# Design review: a minibinder against a Streptomycetaceae cupin

The starting design was an 88-residue minibinder that laid two helices against a cupin from Streptomycetaceae. All structures and outcomes here come from computational prediction rather than measurement, and real binding may differ.

Target sequence: MTTTPIEAVDLFSSALHIHPDGDVRATGRRMTGGDAGAWQIATFHVESDAEVHADHWEMHPEAEEAVCCLAGGVRLFLRPVEPSEAGEPGEAESMVRLTAGTAAIVPRGRWHRLELDAPSDLMSITLRTGTRLEPRTEAG

Starting design: SRKLRIERAKKEYKSYFEDLEELFEKVKKMPYSKEKESLLKIIEYLSKYIINMIKKFGGEKNPEFRELYKKVKKLIKKVEKAIKEDKQ

Predicted starting complex, target first:
Amino acid sequence: MTTTPIEAVDLFSSALHIHPDGDVRATGRRMTGGDAGAWQIATFHVESDAEVHADHWEMHPEAEEAVCCLAGGVRLFLRPVEPSEAGEPGEAESMVRLTAGTAAIVPRGRWHRLELDAPSDLMSITLRTGTRLEPRTEAG
Amino acid sequence: SRKLRIERAKKEYKSYFEDLEELFEKVKKMPYSKEKESLLKIIEYLSKYIINMIKKFGGEKNPEFRELYKKVKKLIKKVEKAIKEDKQ
């Protein structure tokens, strides 16, 4: 008979957390924490390289990440991976340019960073558990 | 609008601070390791990032951010102390 009213969520002030049981909760954006198994959808308005932490590499060990450009433009860089002595192949450095309506899928465990082409609206979709940051060295 | 940008910033940086504070409480209890050191450095970097963002809105002089600014500065001091103690 009765239903709970649906209220709008401001995506630029709240993240959505999608839980394994199907619940969707609006909550504060988390960098490294959150409920086990909950995917975070976080939306950002950014105007400078500092605001996207361009001087740091970021890595998500628990899942792939979709980095979506909703407005503006960004470049996403994947850090090179050296071949291992165990025979695992390396990965070359790569870059993808995103404009409105496009996304990049960052492989699980791959270090990545962003630089802006313009003020942008971005959306990040991943599991934040275990997220790491490393300063990018300027040495080649 | 300016009012909307302030309200979004308050909520965002408060949420980031609470996430970092929770993480720090767990990390300070860890035995010394490269993992602990890395996590402490992440907390320090992100805490300083919050301060820099709050300064764009007037920092401690803006009543909307005054309490958060003080709390984040306090966390930074705790994290920096923990980093020094780990390097002994």
């Amino acid at each position: 008979m009765t239903t709970t009213p649906i209220e709008a969520v401001d995506l630029f002030s709240s993240a959505l957390h999608i839980h394994p049981d199907g619940d969707v909760r609006a909550t504060g954006r988390r960098m490294t924490g959150g409920d086990a198994g909950a995917w975070q959808i976080a939306t950002f308005h950014v105007e400078s390289d500092a605001e996207v932490h361009a001087d740091h590499w970021e890595m998500h060990p628990e899942a792939e990440e979709a980095v979506c450009c909703l407005a503006g433009g960004v470049r996403l860089f994947l850090r090179p991976v050296e071949p291992s002595e165990a025979g695992e192949p390396g990965e070359a450095e790569s870059m993808v340019r995103l404009t409105a309506g496009t996304a990049a899928i960052v492989p699980r465990g791959r270090w990545h960073r962003l630089e802006l082409d313009a003020p942008s609206d971005l959306m990040s979709i991943t599991l934040r558990t275990g997220t790491r940051l490393e300063p990018r060295t300027e040495a080649g | 609008s300016r009012k909307l940008r302030i309200e979004r910033a308050k909520k965002e940086y408060k949420s980031y601070f609470e996430d970092l504070e929770e993480l720090f409480e767990k990390v300070k209890k860890m035995p010394y390791s490269k993992e602990k050191e890395s996590l402490l450095k992440i907390i320090e970097y992100l805490s300083k990032y919050i301060i820099n963002m709050i300064k764009k809105f007037g920092g401690e002089k803006n009543p909307e951010f005054r309490e958060l600014y003080k709390k984040v500065k306090k966390l930074i001091k705790k994290v920096e102390k923990a980093i020094k103690e780990d390097k002994q």

Helix 1 followed the target's loops. Binder R8, E12 and E22 formed salt bridges with target D10, R29 and R30, respectively, while binder D19 paired with target R30 and hydrogen-bonded to the backbone of M31 and T32. On helix 2, L39, I42 and L46 covered target R132, L133 and M31, and binder Y45 and Y49 both leaned on target H53. Salt bridges from binder E35 to target R132 and from binder K56 to target E51 flanked this patch.

## 1. R5->K and L23->F

Binder R5 only grazed target H45 and E47, and binder L23 just reached target T32. With both replaced, predicted affinity rose, and the mutant became the working design. K5 stayed marginal, but F23 settled against target T32, and binder D19 gained packing and another hydrogen bond there. The larger ring may have helped seat this loop, although neither replacement was tested alone.

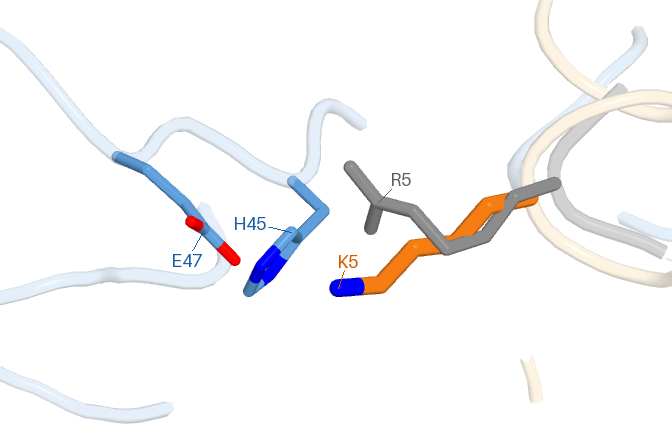
R5->K near target H45 and E47, with the old side chain gray, the new one orange and target residues blue. Throughout, dashed lines are the polar contacts of just the one model drawn; a bond that most other predictions lack is treated as absent in the text.

## 2. F23->G and Y45->G

Binder F23 rested on target T32, while binder Y45 lay against target H53 and H56 and hydrogen-bonded to the former. The mutant was predicted to bind far more weakly. Neither glycine held a contact, and the binder shifted. Lost aromatic surface and glycine's tendency to loosen helices could both have contributed.

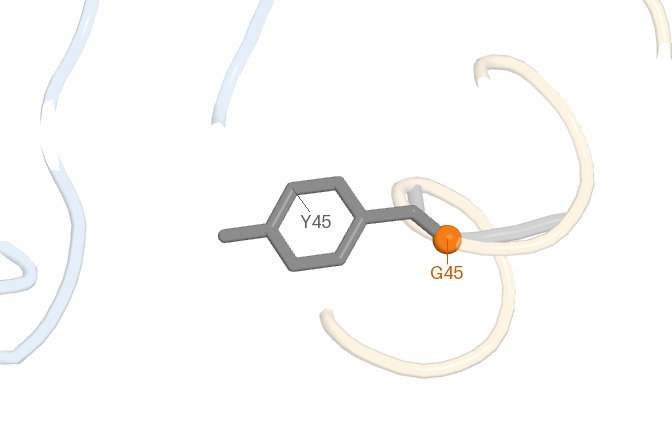
Y45->G, with the old binder laid onto the new pose and no target residue near enough to draw.

## 3. E12->Q and Y49->K

Binder E12 paired with target R29, and binder Y49 covered target E51 and H53. Predicted affinity fell sharply. Q12 still touched R29 but made no salt bridge. K49 hydrogen-bonded to target H53 and the A50 backbone, while binder Y45 left H53 for target D55. The new polar bonds apparently could not offset the lost charge pair, the lost aromatic packing, or both.

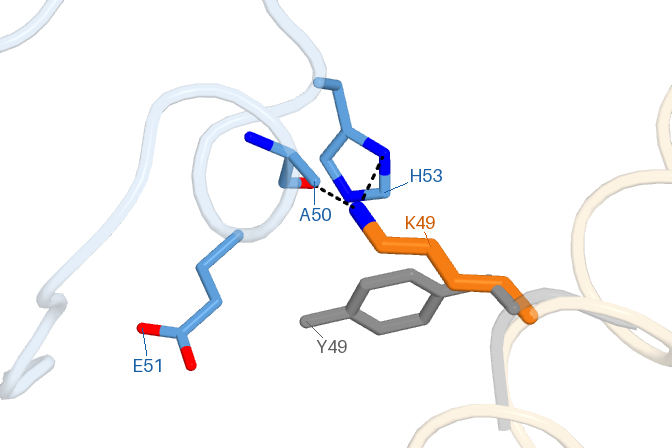
Y49->K beside target A50, E51 and H53.

## 4. R8->E and I42->D

Binder R8 spanned target D10, F12 and S13, and binder I42 touched target L133. The modelled interaction was about as strong as before. E8 put a negative charge near D10, but D42 gained a salt bridge to target R132, which binder E35 released, and a hydrogen bond to the L133 backbone. Binder R2 also took over contacts with D10 and F12, so gains may have balanced losses.

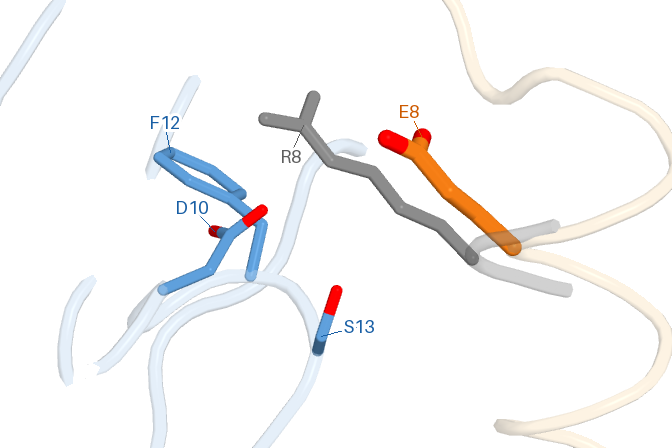
R8->E with target D10, F12 and S13.

## 5. R8->E and K26->H

Binder R8, the salt-bridge partner of target D10, was replaced this time alongside K26, which had no stable contact. Predicted affinity was much lower. E8 touched target S13 and again sat near the like charge of D10, while H26 stayed off the target. Charge reversal was the likelier cause, here without the compensating contacts seen in mutant 4.

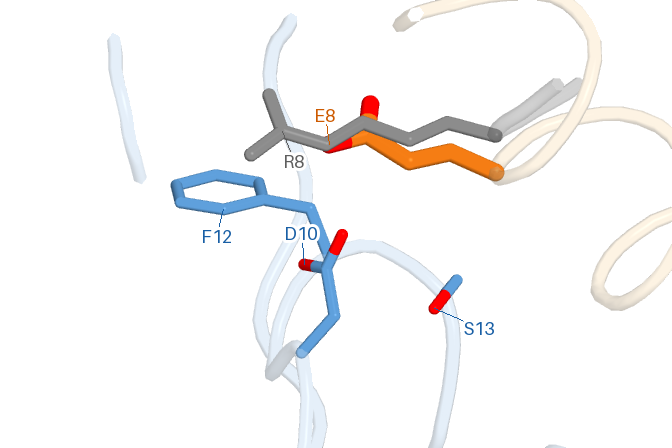
R8->E facing target D10, F12 and S13.

## 6. R8->W and Y45->H

Binder R8 engaged the target loop around D10, and binder Y45 engaged target H53 and H56. The pair of replacements was predicted to impair binding severely. The mutant could not be placed reliably on the target, so no contacts were available to explain the result. Altering a contact on each helix at once may have left too little to hold it in position.

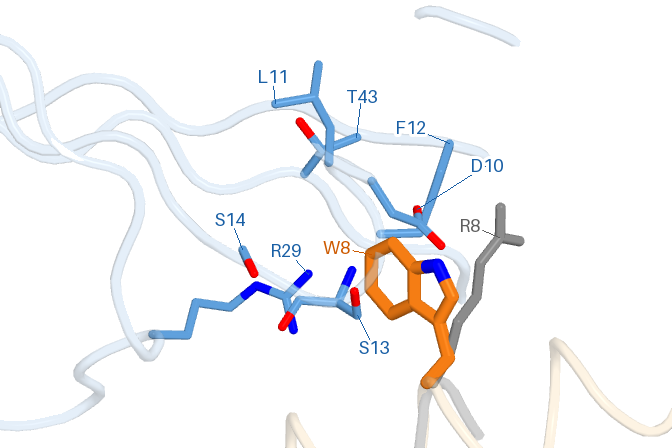
R8->W laid onto the earlier design's pose, among target residues including D10, F12, S13 and R29.

## 7. K5->E and Y49->D

Binder K5 brushed target E47, while binder Y49 lay across target E51 and H53. The modelled interaction got much weaker. E5 made no lasting contact, and D49 hydrogen-bonded to H53 without the ring's packing. Several helix 1 contacts also disappeared. Both replacements brought negative charge toward acidic parts of the target, which plausibly compounded the loss of the ring.

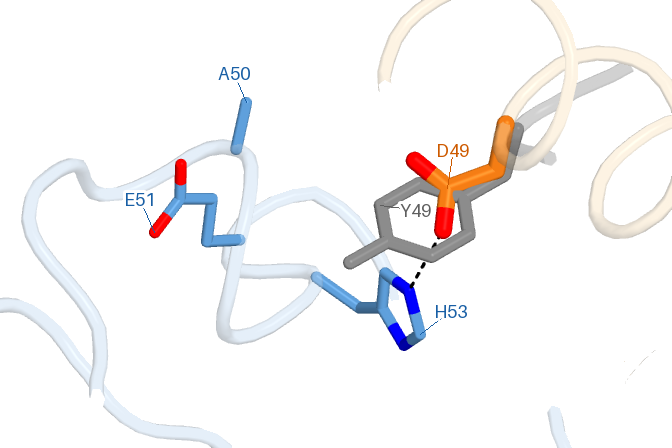
Y49->D near target A50, E51 and H53.

## 8. L4->F and I50->Y

Binder L4 only skimmed target D10, and binder I50 had no consistent partner. Predicted affinity fell. F4 remained peripheral and Y50 scarcely reached target H53, while binder Y49 and K56 both lost hold of target E51. The added bulk seems to have disturbed existing contacts while offering little of its own.

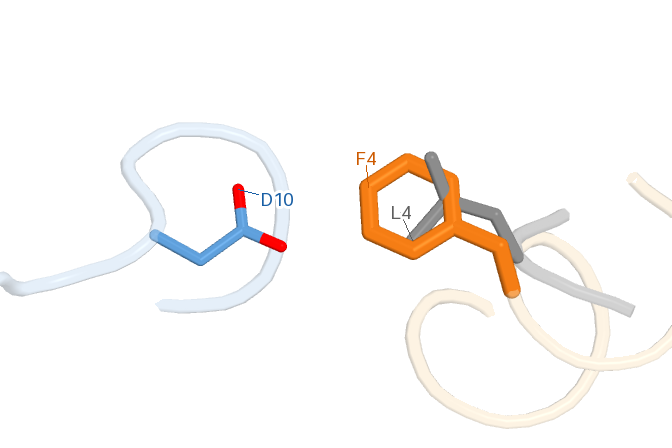
L4->F next to target D10.

## 9. K5->I and L39->V

Binder K5 lay at the fringe of target E47, and binder L39 leaned on target R132. Predicted affinity was essentially unchanged. Neither I5 nor V39 kept a stable contact, suggesting that both original contacts contributed little. The working design remained mutant 1.

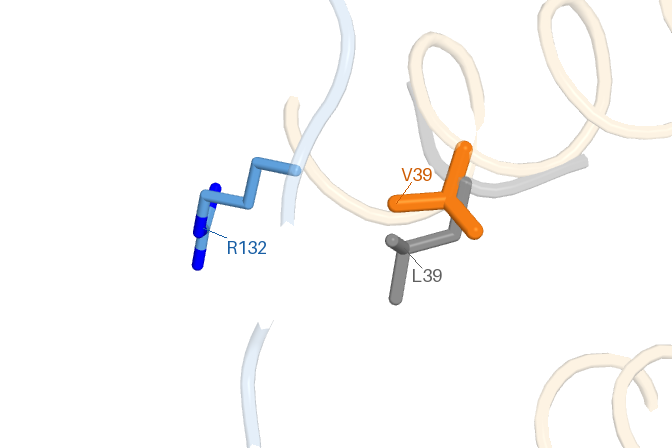
L39->V beside target R132.

## 10. Y16->W and D19->Q

Binder Y16 rested on target R29 and M31. Binder D19 paired with target R30 and hydrogen-bonded to T32 and the backbone of M31 and T32. This mutant was predicted to bind much more weakly. W16 kept only the M31 contact, and Q19 bonded to the backbone of R29 and M31 but gave up the salt bridge and T32. A short, charged aspartate probably suited this loop better, though the bulkier tryptophan may have shared the blame.

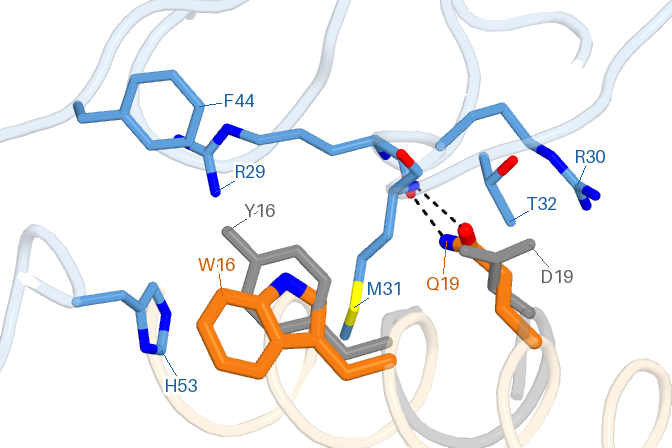
D19->Q and Y16->W with target R29, R30, M31, T32, F44 and H53.

## 11. F23->Y and K56->Q

Binder F23 sat on target T32, and binder K56 formed a salt bridge with target E51. The replacements left predicted binding about where it was. Y23 extended its packing to target G34, whose backbone also bonded to binder K26, while Q56 lost touch with the target. Either the salt bridge mattered little or the new loop contacts made up for it.

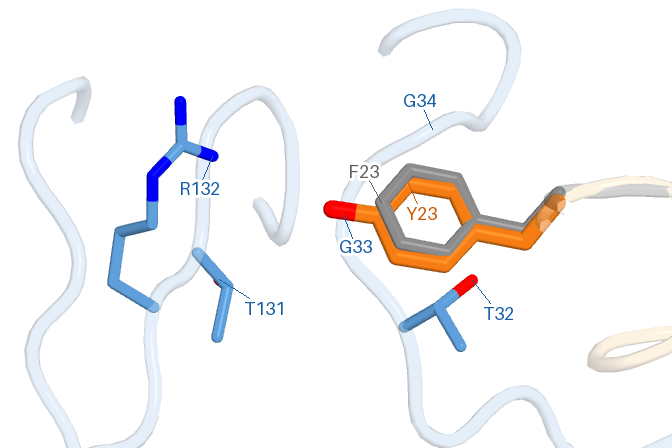
F23->Y near target T32, G33, G34, T131 and R132.

## 12. R8->Y and F23->H

Binder R8 contacted target D10, F12 and S13, and binder F23 contacted target T32. The modelled interaction got weaker. Y8 traded the D10 salt bridge for a hydrogen bond and no longer reached F12. H23 stayed on T32, but binder K56 separated from target E51. A neutral ring was probably a poorer partner for D10, although its effect was not isolated.

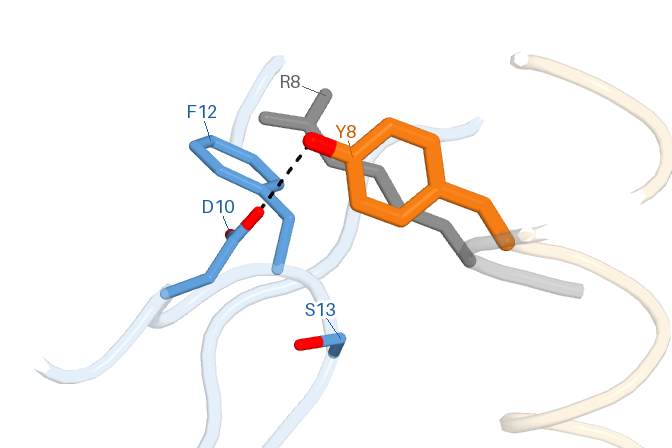
R8->Y with target D10, F12 and S13.

## 13. R8->L and E12->K

Binder R8 and E12 formed salt bridges with target D10 and R29, respectively. Predicted affinity fell steeply. The binder moved, leaving L8 without a partner and K12 engaged with target E51 and the H45 backbone. Binder D19 also lost its salt bridge to target R30. Removing one charge pair while setting lysine opposite R29 may have pushed helix 1 out of register.

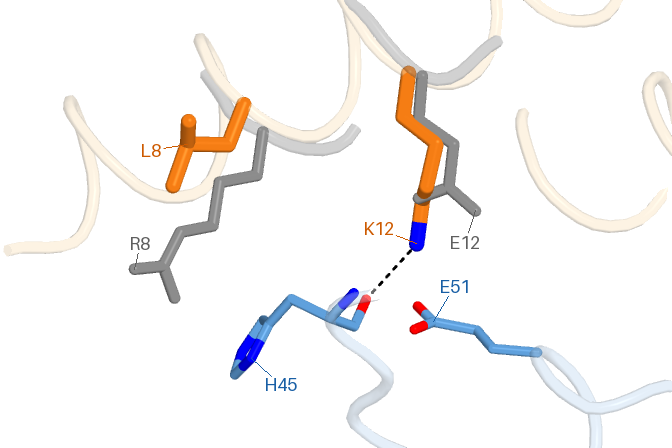
R8->L and E12->K with target H45 and E51, the old binder laid onto the new pose.

## 14. E12->V and Y49->W

Binder E12 paired with target R29, and binder Y49 rested on target E51 and H53. The mutant was predicted to bind more tightly and became the working design. V12 gave up the salt bridge but nestled against target S13 and R29. W49 retained the tyrosine's packing and added a hydrogen bond to the target A50 backbone. Tryptophan thus combined a bond like that of K49 in mutant 3 with an aromatic face, a plausible advantage, though valine may also have contributed.

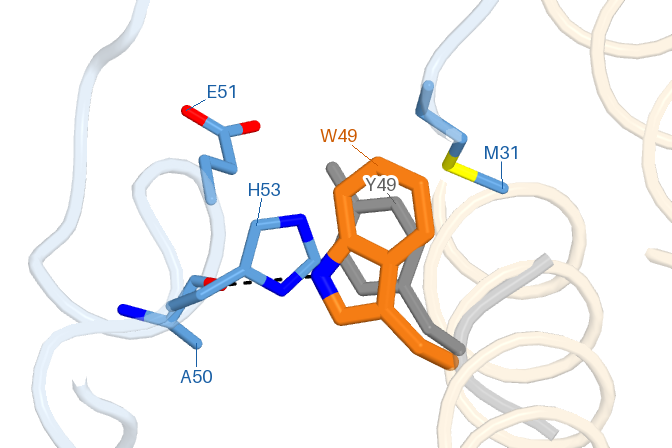
Y49->W among target M31, A50, E51 and H53.

## 15. R8->K and L46->F

In the new working design, binder R8 still spanned target D10, F12 and S13, and binder L46 touched target M31. Predicted affinity was far lower after the replacements. K8 kept the D10 salt bridge but none of the packing. F46 reached target M31, T32, H53 and L133, while binder L39 came away from target R132. The ring may have crowded the interface despite its extra contacts, or lysine may have been an inadequate substitute for arginine's broad, flat tip.

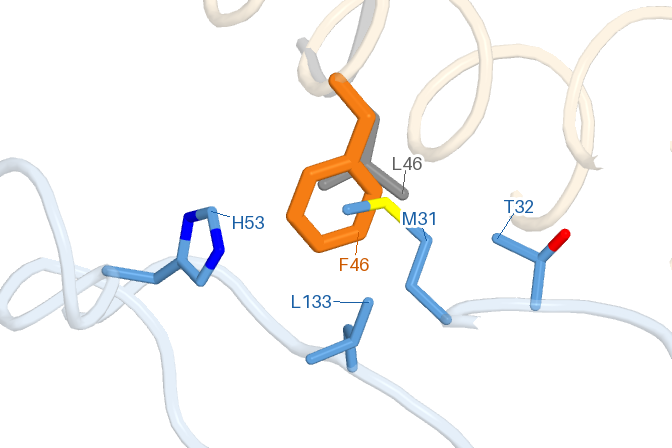
L46->F with target M31, T32, H53 and L133.

## 16. F23->L and K36->R

Binder F23 lay against target T32, whereas binder K36 had no regular contact. Predicted affinity held steady. L23 also rested on T32, and R36 stayed clear of the target. Because leucine was the starting residue, this suggested that the ring was dispensable here and cautioned against crediting F23 alone for mutant 1.

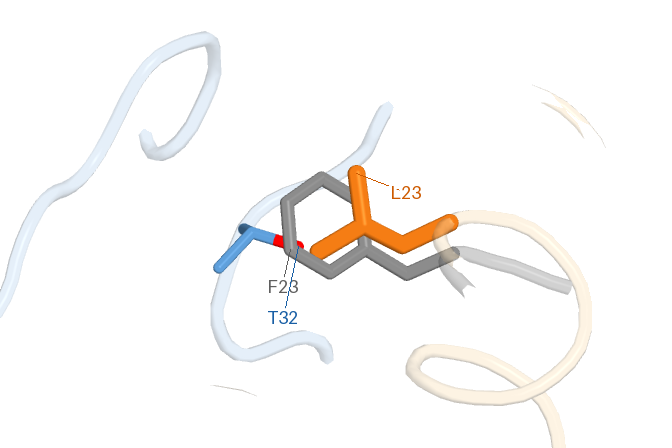
F23->L beside target T32.

## 17. F23->L and L46->I

Binder F23 and L46 touched target T32 and M31, respectively. The modelled interaction stayed at much the same strength. Both new residues kept those partners, although binder Y16 and D19 each lost a hydrogen bond. Isoleucine is the same size as leucine, which probably let it fit beside target M31.

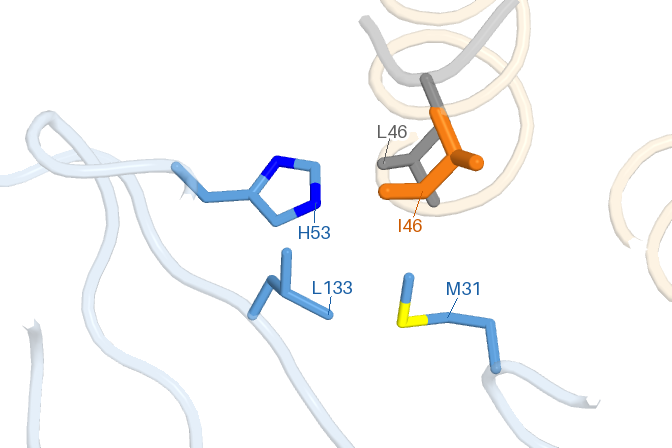
L46->I near target M31, H53 and L133.

## 18. L39->Y and K56->L

Binder L39 leaned on target R132, and binder K56 paired with target E51. The mutant was predicted to bind about as tightly as the working design, which was retained. Y39 stayed on R132 and L56 made no stable contact. New links from binder K5 to target E47 and from binder S38 and I42 to target R132 may have offset any cost of the missing salt bridge.

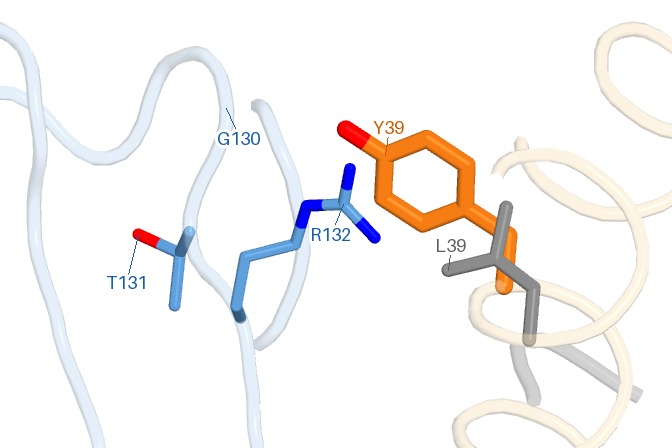
L39->Y with target G130, T131 and R132.

## What the predictions favor

The best design was mutant 14, carrying R5->K, E12->V, L23->F and Y49->W. Its predicted affinity was much higher than that of the start, and its interface was modelled with confidence.

Final design: SRKLKIERAKKVYKSYFEDLEEFFEKVKKMPYSKEKESLLKIIEYLSKWIINMIKKFGGEKNPEFRELYKKVKKLIKKVEKAIKEDKQ

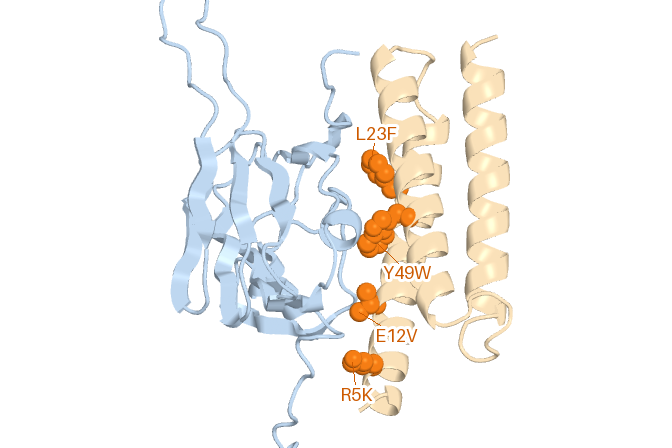
The final complex, with the target pale blue, the binder pale orange and side chains that differ from the start as orange spheres.

Because replacements came in pairs, preferences at single positions remain inferences. On binder helix 1, the predictions favor arginine at 8, supplying both charge and packing at target D10, F12 and S13. They also favor aspartate at 19, with tyrosine at 16, to hold the target loop from R29 to T32. On helix 2, they favor aromatic residues at 45 and 49 around target H53 and a medium-sized aliphatic residue at 46 against target M31. The best combination placed tryptophan at 49 with valine at 12.

Binder positions 5, 39 and 56 appear more permissive, and position 23 accepted leucine, phenylalanine or tyrosine. The predictions argue against glycines at 23 and 45, lysine or aspartate at 49, positive charge at 12, extra aromatic bulk at 46 or 50, and giving up binder R8 without compensating contacts.